# Refining a minibinder against a bacterial helix-turn-helix protein

The starting design is an 83-residue helical minibinder. Its target is a bacterial DNA-binding HTH domain-containing protein, possibly represented here by a single domain.

Target sequence: MQLRDQLERLIEDLVARGVRYEEALGEFEKRFIAHVLTRAGGNLGKAAELLGMHRNTLSRKIAEHRLRRP

Starting design: GGGSSSDFVRKFREFLAAVGRLVDEAFDEYERRRRELGEDDEEAFEALKKTIQALTKELKADFKALYEAAKRDPEALRAFLAA

Computed backbone of the complex, before any changes:
């Protein structure tokens, strides 16, 4: 996958900086959810379905990450 | 001057942009099928769903594997990535 090379460089930097795995993964998840939600037109049900999670789970993650709705 | 912090933020944003392009490609194809085929195409939506979920699953798995390898042995990580 084309992304593997970019991920490799990113991971090297994360480890060198002492960024914890949970922090790095959380930021990635936040951005990925925001992107999918935006492309789904802010439709929480549609975004949850695309992400493979229950609507209540997505709603909780949105609040946890303080994401803006489109 | 631009310190290593701004290099890290830039690399992180570049990675997210690359992931975002894959997401956009999947949505663009789905939207193209809807426009050209004239309705909610349940098959097209299922394809979009499978693509988004596969991206999530594979990227999370790769992220975890690479992070744990880098943490244990940076030399082993470099060898693994070269293969």

The binder's first two helices lie against a largely nonpolar face of the target. On helix 1, F12, F15, L16 and V19 cover a patch including target L3, L10, F28 and F32, while D24, D28 and E31 form salt bridges with target R39. Helix 2 runs from target E49 and L50, past F32, to I11, V15 and Y21, where binder F63 and Y67 sit.

All structures and effects described here come from prediction, with no measurement of binding. Each step makes one or two substitutions in the current lead, initially the starting design, and is compared with it.

## Step 1: Positions 53 and 60

Changing Q to K at position 53 and K to A at position 60 leaves predicted binding essentially unchanged. Binder Q53 hydrogen-bonds to the backbone of target E49 and lies against L51 and G52, whereas lysine only grazes this area. Alanine gives up the contact K60 makes with target L25. These contacts seem dispensable here, but with no gain, neither substitution is kept.

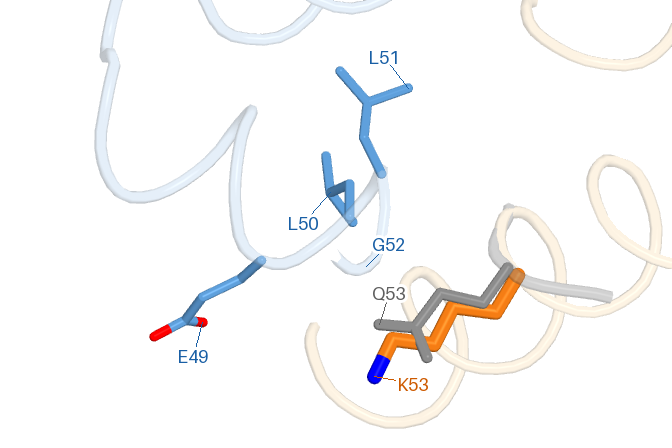
Q to K at position 53 near target E49, L50, L51 and G52, with the old side chain gray, the new one orange and target residues blue. The close-ups each come from a single predicted structure, whose polar contacts are dashed; only those that persist from model to model count as bonds in the text.

## Step 2: Positions 31 and 45

With E to T at position 31 and F to W at position 45, the design ranks about level with the current lead. Threonine loses the salt bridge to target R39. Tryptophan retains contact with target E49 and L50, reaches K46 and hydrogen-bonds to E49. Loss and gain may cancel, or both may be minor. The lead stays.

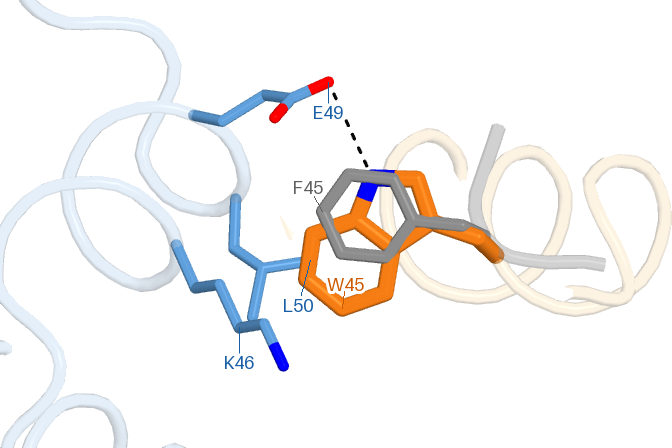
F to W at position 45, beside target K46, E49 and L50.

## Step 3: Position 4

S to A at position 4 makes no appreciable difference in silico and is not adopted. Either side chain in this binder loop merely brushes target R17, so the serine hydroxyl probably contributes little.

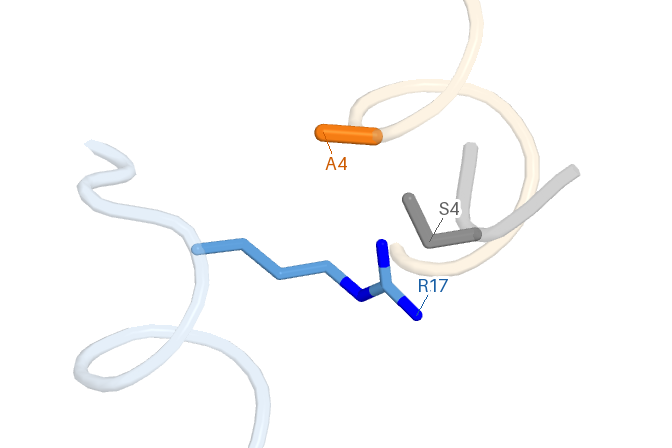
S to A at position 4 near target R17, with the old binder overlaid on the new pose.

## Step 4: Position 18

A to S at position 18 gives a better predicted binder. The alanine on helix 1 has only marginal contact with target L3 and Q6. Serine adds a hydroxyl that hydrogen-bonds to Q6, plausibly supplying a polar partner with little extra bulk. The backbone of binder G20 also gains a hydrogen bond to target H35. This design becomes the current lead.

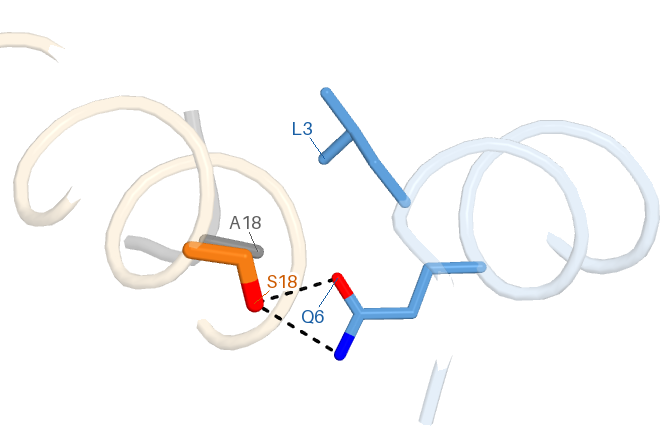
A to S at position 18, beside target L3 and Q6.

## Step 5: Positions 15 and 31

Combining F to H at position 15 with E to R at position 31 reduces predicted binding sharply. Histidine still meets target L3, L7, L10 and F28, but puts a polar ring in a hydrophobic pocket. Arginine replaces the salt bridge to target R39 with a close pair of positive charges. Either could be costly, and their shares cannot be separated. Both are discarded.

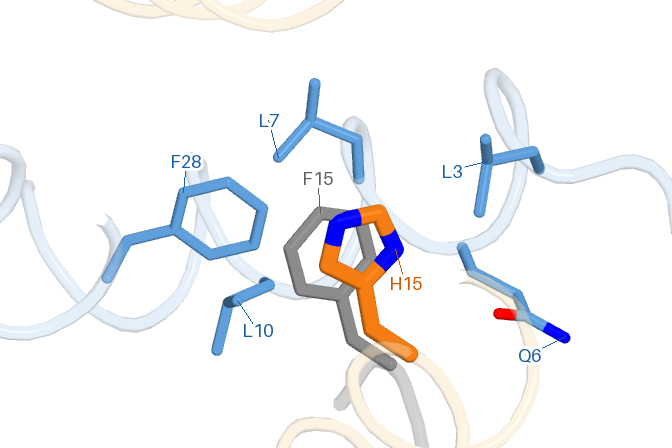
F to H at position 15, among target L3, Q6, L7, L10 and F28.

## Step 6: Positions 56 and 67

The design carrying T to N at position 56 and Y to W at position 67 outperforms the current lead in silico. Asparagine rests against target F32, as threonine does. Tryptophan gives up tyrosine's hydrogen bonds to the backbone of target V19 and Y21, but spreads across I11, L14, V15, V19, R20, Y21 and A24. Broader nonpolar coverage is a plausible explanation, although this step does not isolate it. Both substitutions carry forward.

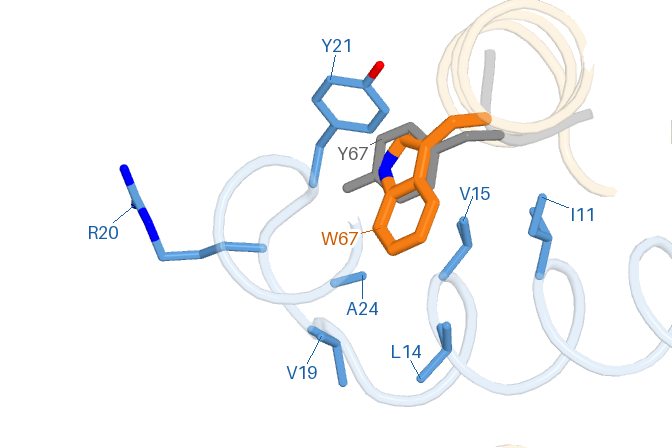
Y to W at position 67, among target I11, L14, V15, V19, R20, Y21 and A24.

## Step 7: Positions 14 and 49

E to R at position 14 together with K to H at position 49 yields a poorer predicted binder. Position 14 only skims target Q6 in either form. Histidine trades lysine's salt bridge with target E49 for a hydrogen bond to that residue's backbone, while binder Q53 loses its own bond there. This rearrangement may be the cost, though the charge reversal at 14 could also matter. Neither is kept.

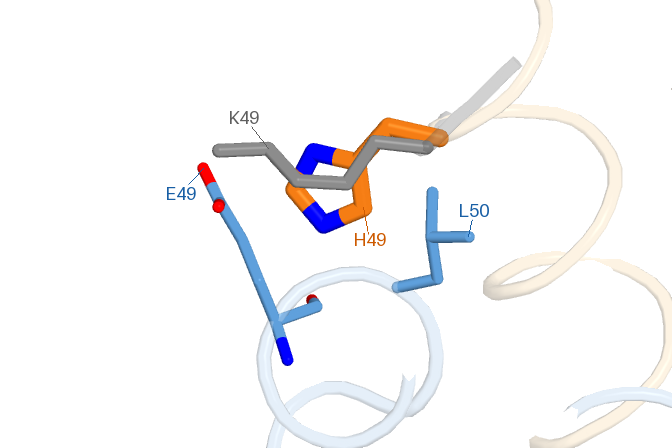
K to H at position 49, beside target E49 and L50.

## Step 8: Position 4

Predicted binding holds steady with S to T at position 4. Threonine has no lasting contact with the target, not even serine's faint one with R17, again suggesting a peripheral position. Serine remains.

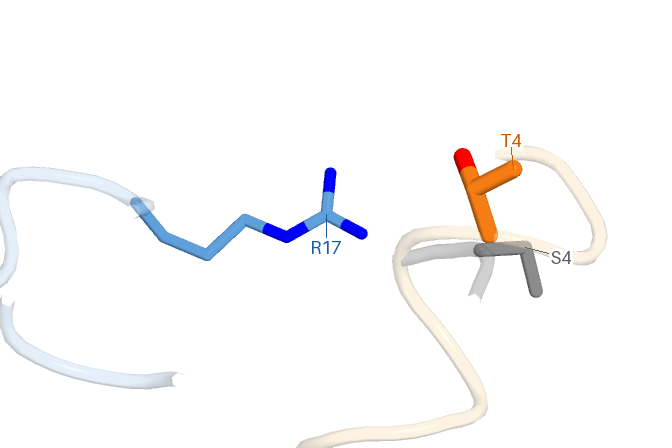
S to T at position 4, near target R17.

## Step 9: Position 11

After K to Y at position 11, the design ranks lower. Binder K11 lies against target D13 and forms a salt bridge with it, while the uncharged tyrosine leans on target R9. Nearby helix 1 contacts also shift. Losing the charge pair is a likely cause, and the current lead keeps its lysine.

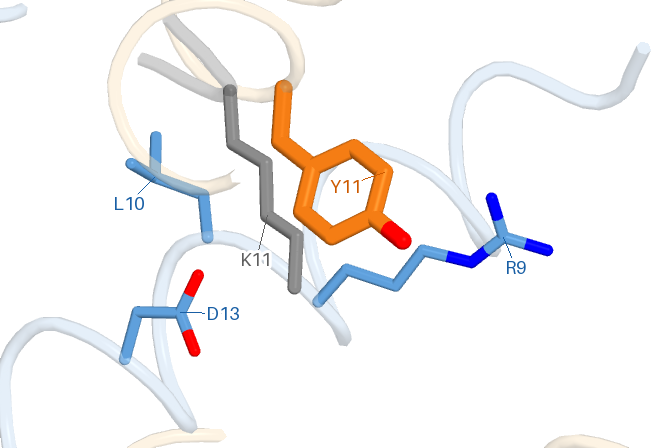
K to Y at position 11, near target R9, L10 and D13.

## Step 10: Positions 53 and 67

Q to K at position 53, paired with W to Y at position 67, underperforms in silico. Lysine loses the hydrogen bond to the backbone of target E49 and touches only G52. Tyrosine's footprint shrinks to target I11, V15 and Y21. Since the same lysine is tolerated in step 1, suspicion falls mainly on the smaller ring, though the backgrounds differ. Both are rejected.

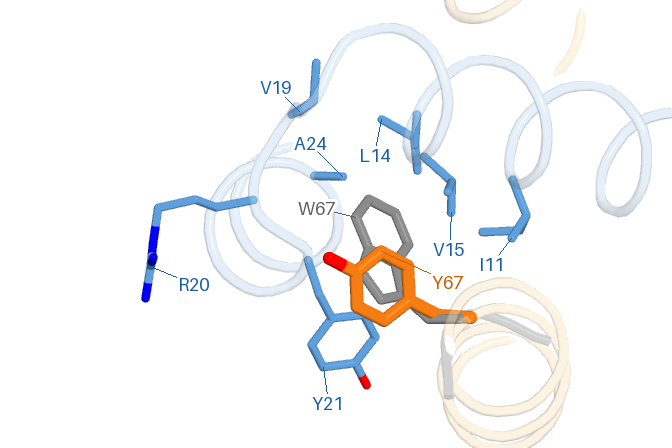
W to Y at position 67, among target I11, L14, V15, V19, R20, Y21 and A24.

## Step 11: Positions 60 and 63

Predicted binding is reduced by K to R at position 60 with F to N at position 63. In the current lead, K60 contacts target F28 and pairs with E29; arginine does neither. Asparagine hydrogen-bonds to target R4 but abandons the phenyl ring's contacts with L7, I11, A24 and L25. Vacating that nonpolar patch is probably the greater loss, since the design in step 1 tolerates alanine at 60. The lead is retained.

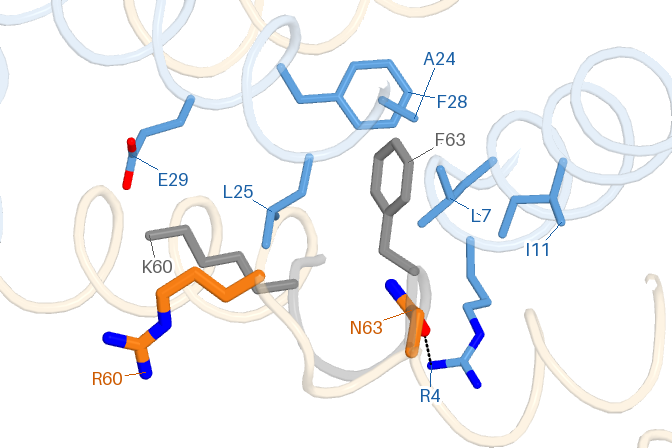
F to N at position 63 and K to R at position 60, with target R4, L7, I11, A24, L25, F28 and E29.

## Step 12: Positions 62 and 67

The variant with D to G at position 62 and W to Y at position 67 ranks lower. Glycine removes a salt bridge to target R4 and may loosen helix 2. Tyrosine again covers less than tryptophan, this time target L14 and Y21. The result fits a preference for tryptophan without proving it, and neither substitution is adopted.

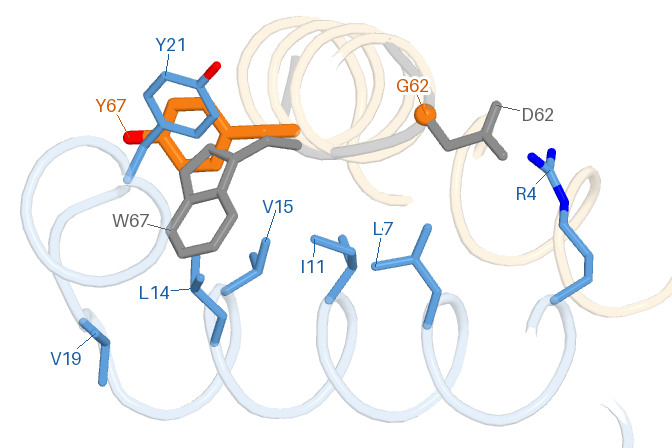
W to Y at position 67 and D to G at position 62, with target R4, L7, I11, L14, V15, V19 and Y21.

## Step 13: Positions 8 and 20

With F to A at position 8 and G to F at position 20, predicted binding is improved. Alanine keeps contact with target R17 but releases L14 and V19. At 20, glycine's backbone hydrogen bond to target H35 gives way to a ring lying against R31, F32 and H35. Added packing or a steadier helix without glycine could help, but neither substitution can take sole credit. Both enter the current lead.

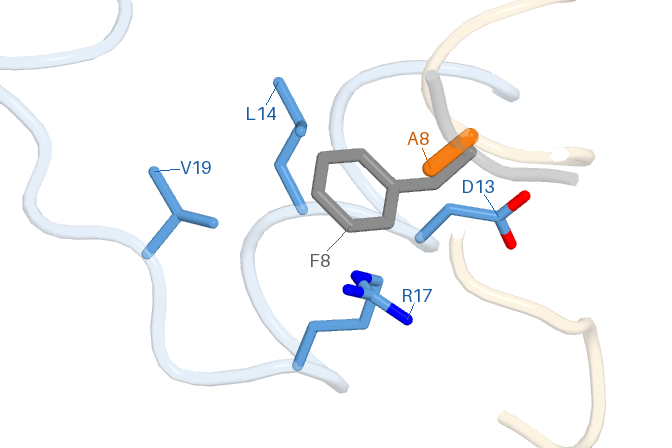
F to A at position 8, near target D13, L14, R17 and V19.

## Step 14: Position 41

D to E at position 41 leaves the ranking effectively where it is. The aspartate in this binder loop makes no consistent target contact, and the longer glutamate only just reaches target K46, apparently too loosely to matter. It is not kept.

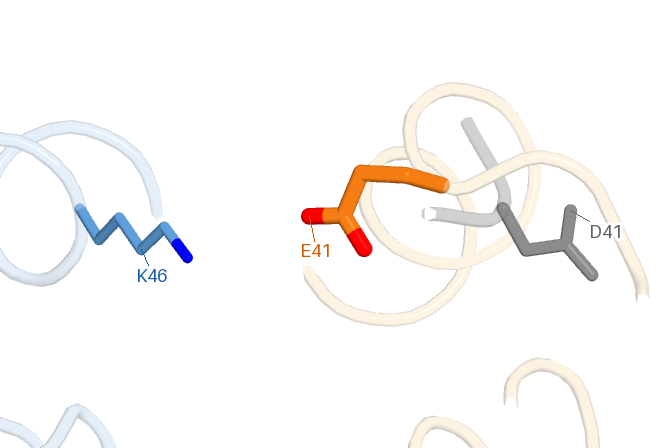
D to E at position 41, near target K46.

## Step 15: Positions 16 and 60

L to M at position 16 plus K to L at position 60 performs on a par with the current lead in silico. Methionine preserves leucine's contacts with target F28 and R31, as suits a similar nonpolar chain. At 60, the salt bridge with target E29 is exchanged for contact with F28, suggesting that this charge pair is optional. The lead stands.

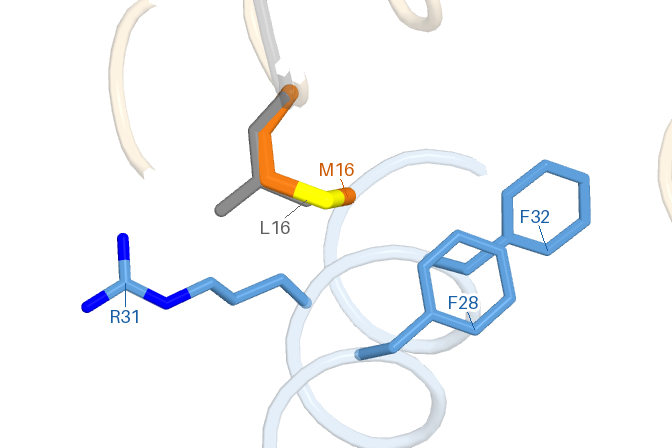
L to M at position 16, near target F28, R31 and F32.

## Step 16: Positions 56 and 62

A poorer predicted binder results from N to S at position 56 and D to Y at position 62. Serine still touches target F32. Tyrosine lies along target R4, L7 and E8 and hydrogen-bonds to E8, but forfeits the salt bridge with R4. As in step 12, that bridge may matter, although a second substitution again clouds the comparison. Both are dropped.

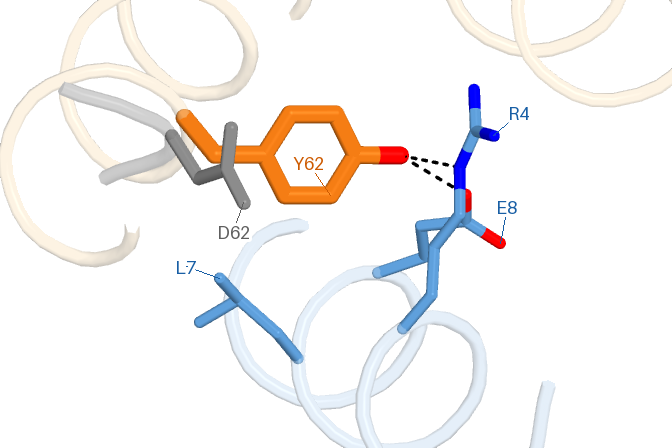
D to Y at position 62, beside target R4, L7 and E8.

## Step 17: Positions 20 and 66

Introducing F to R at position 20 and L to I at position 66 leaves predicted binding much the same. Isoleucine meets target L7, E8 and I11, just as leucine does. Arginine keeps only the contact with target H35, which suggests that the ring's wider coverage is not essential and does not by itself explain step 13. Neither carries forward.

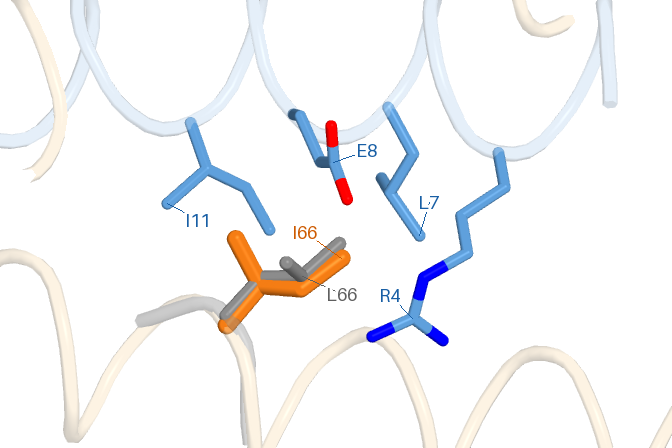
L to I at position 66, near target R4, L7, E8 and I11.

## Step 18: Positions 18 and 56

S to T at position 18 with N to L at position 56 ranks neither clearly higher nor lower. Threonine preserves the hydrogen bond to target Q6 and adds contact with L3. Leucine reaches target F28 as well as F32, while binder F20 loses contact with F32. The extra nonpolar surface brings no evident net gain, and the current lead stays.

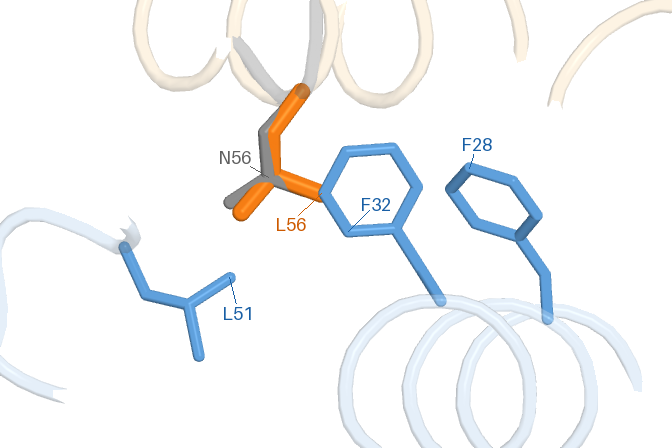
N to L at position 56, near target F28, F32 and L51.

## What the target favors

The best design is the lead from step 13, a far better predicted binder than the start, with a confidently modelled interface. It carries F to A at position 8, A to S at 18, G to F at 20, T to N at 56 and Y to W at 67.

Final design: GGGSSSDAVRKFREFLASVFRLVDEAFDEYERRRRELGEDDEEAFEALKKTIQALNKELKADFKALWEAAKRDPEALRAFLAA

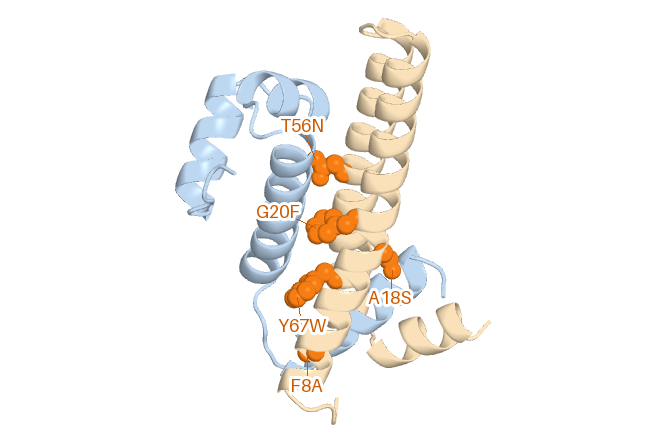
The final complex, with the target pale blue, the binder pale orange and side chains that differ from the start as orange spheres.

The predictions favor a hydrophobic center on the binder. F15 and F63 cover the target surface around L7 and F28, supported by F12, V19, L59 and an aliphatic or methionine side chain at 16. Tryptophan appears preferable to tyrosine at 67, between target I11, V15 and Y21. Near target F32 and H35, phenylalanine or arginine serves at 20, while 56 accepts polar or nonpolar residues.

Around this center, the models favor matched polar partners: a small hydroxyl side chain at binder position 18 for target Q6, lysine at 11 for D13, aspartate at 62 for R4, and the acidic cluster at 24, 28 and 31 for R39. Lysine at 49 also seems worth keeping. Binder positions 4, 41 and 60 appear permissive, and 8 does not need a large ring.

The predictions argue against polar replacements at 15 or 63, a positive charge facing target R39, and trading the salt bridges at 11 or 62 for aromatic bulk. Only the effects at 11 and 18 are isolated by single substitutions, so the other preferences remain inferences from paired changes and modelled contacts.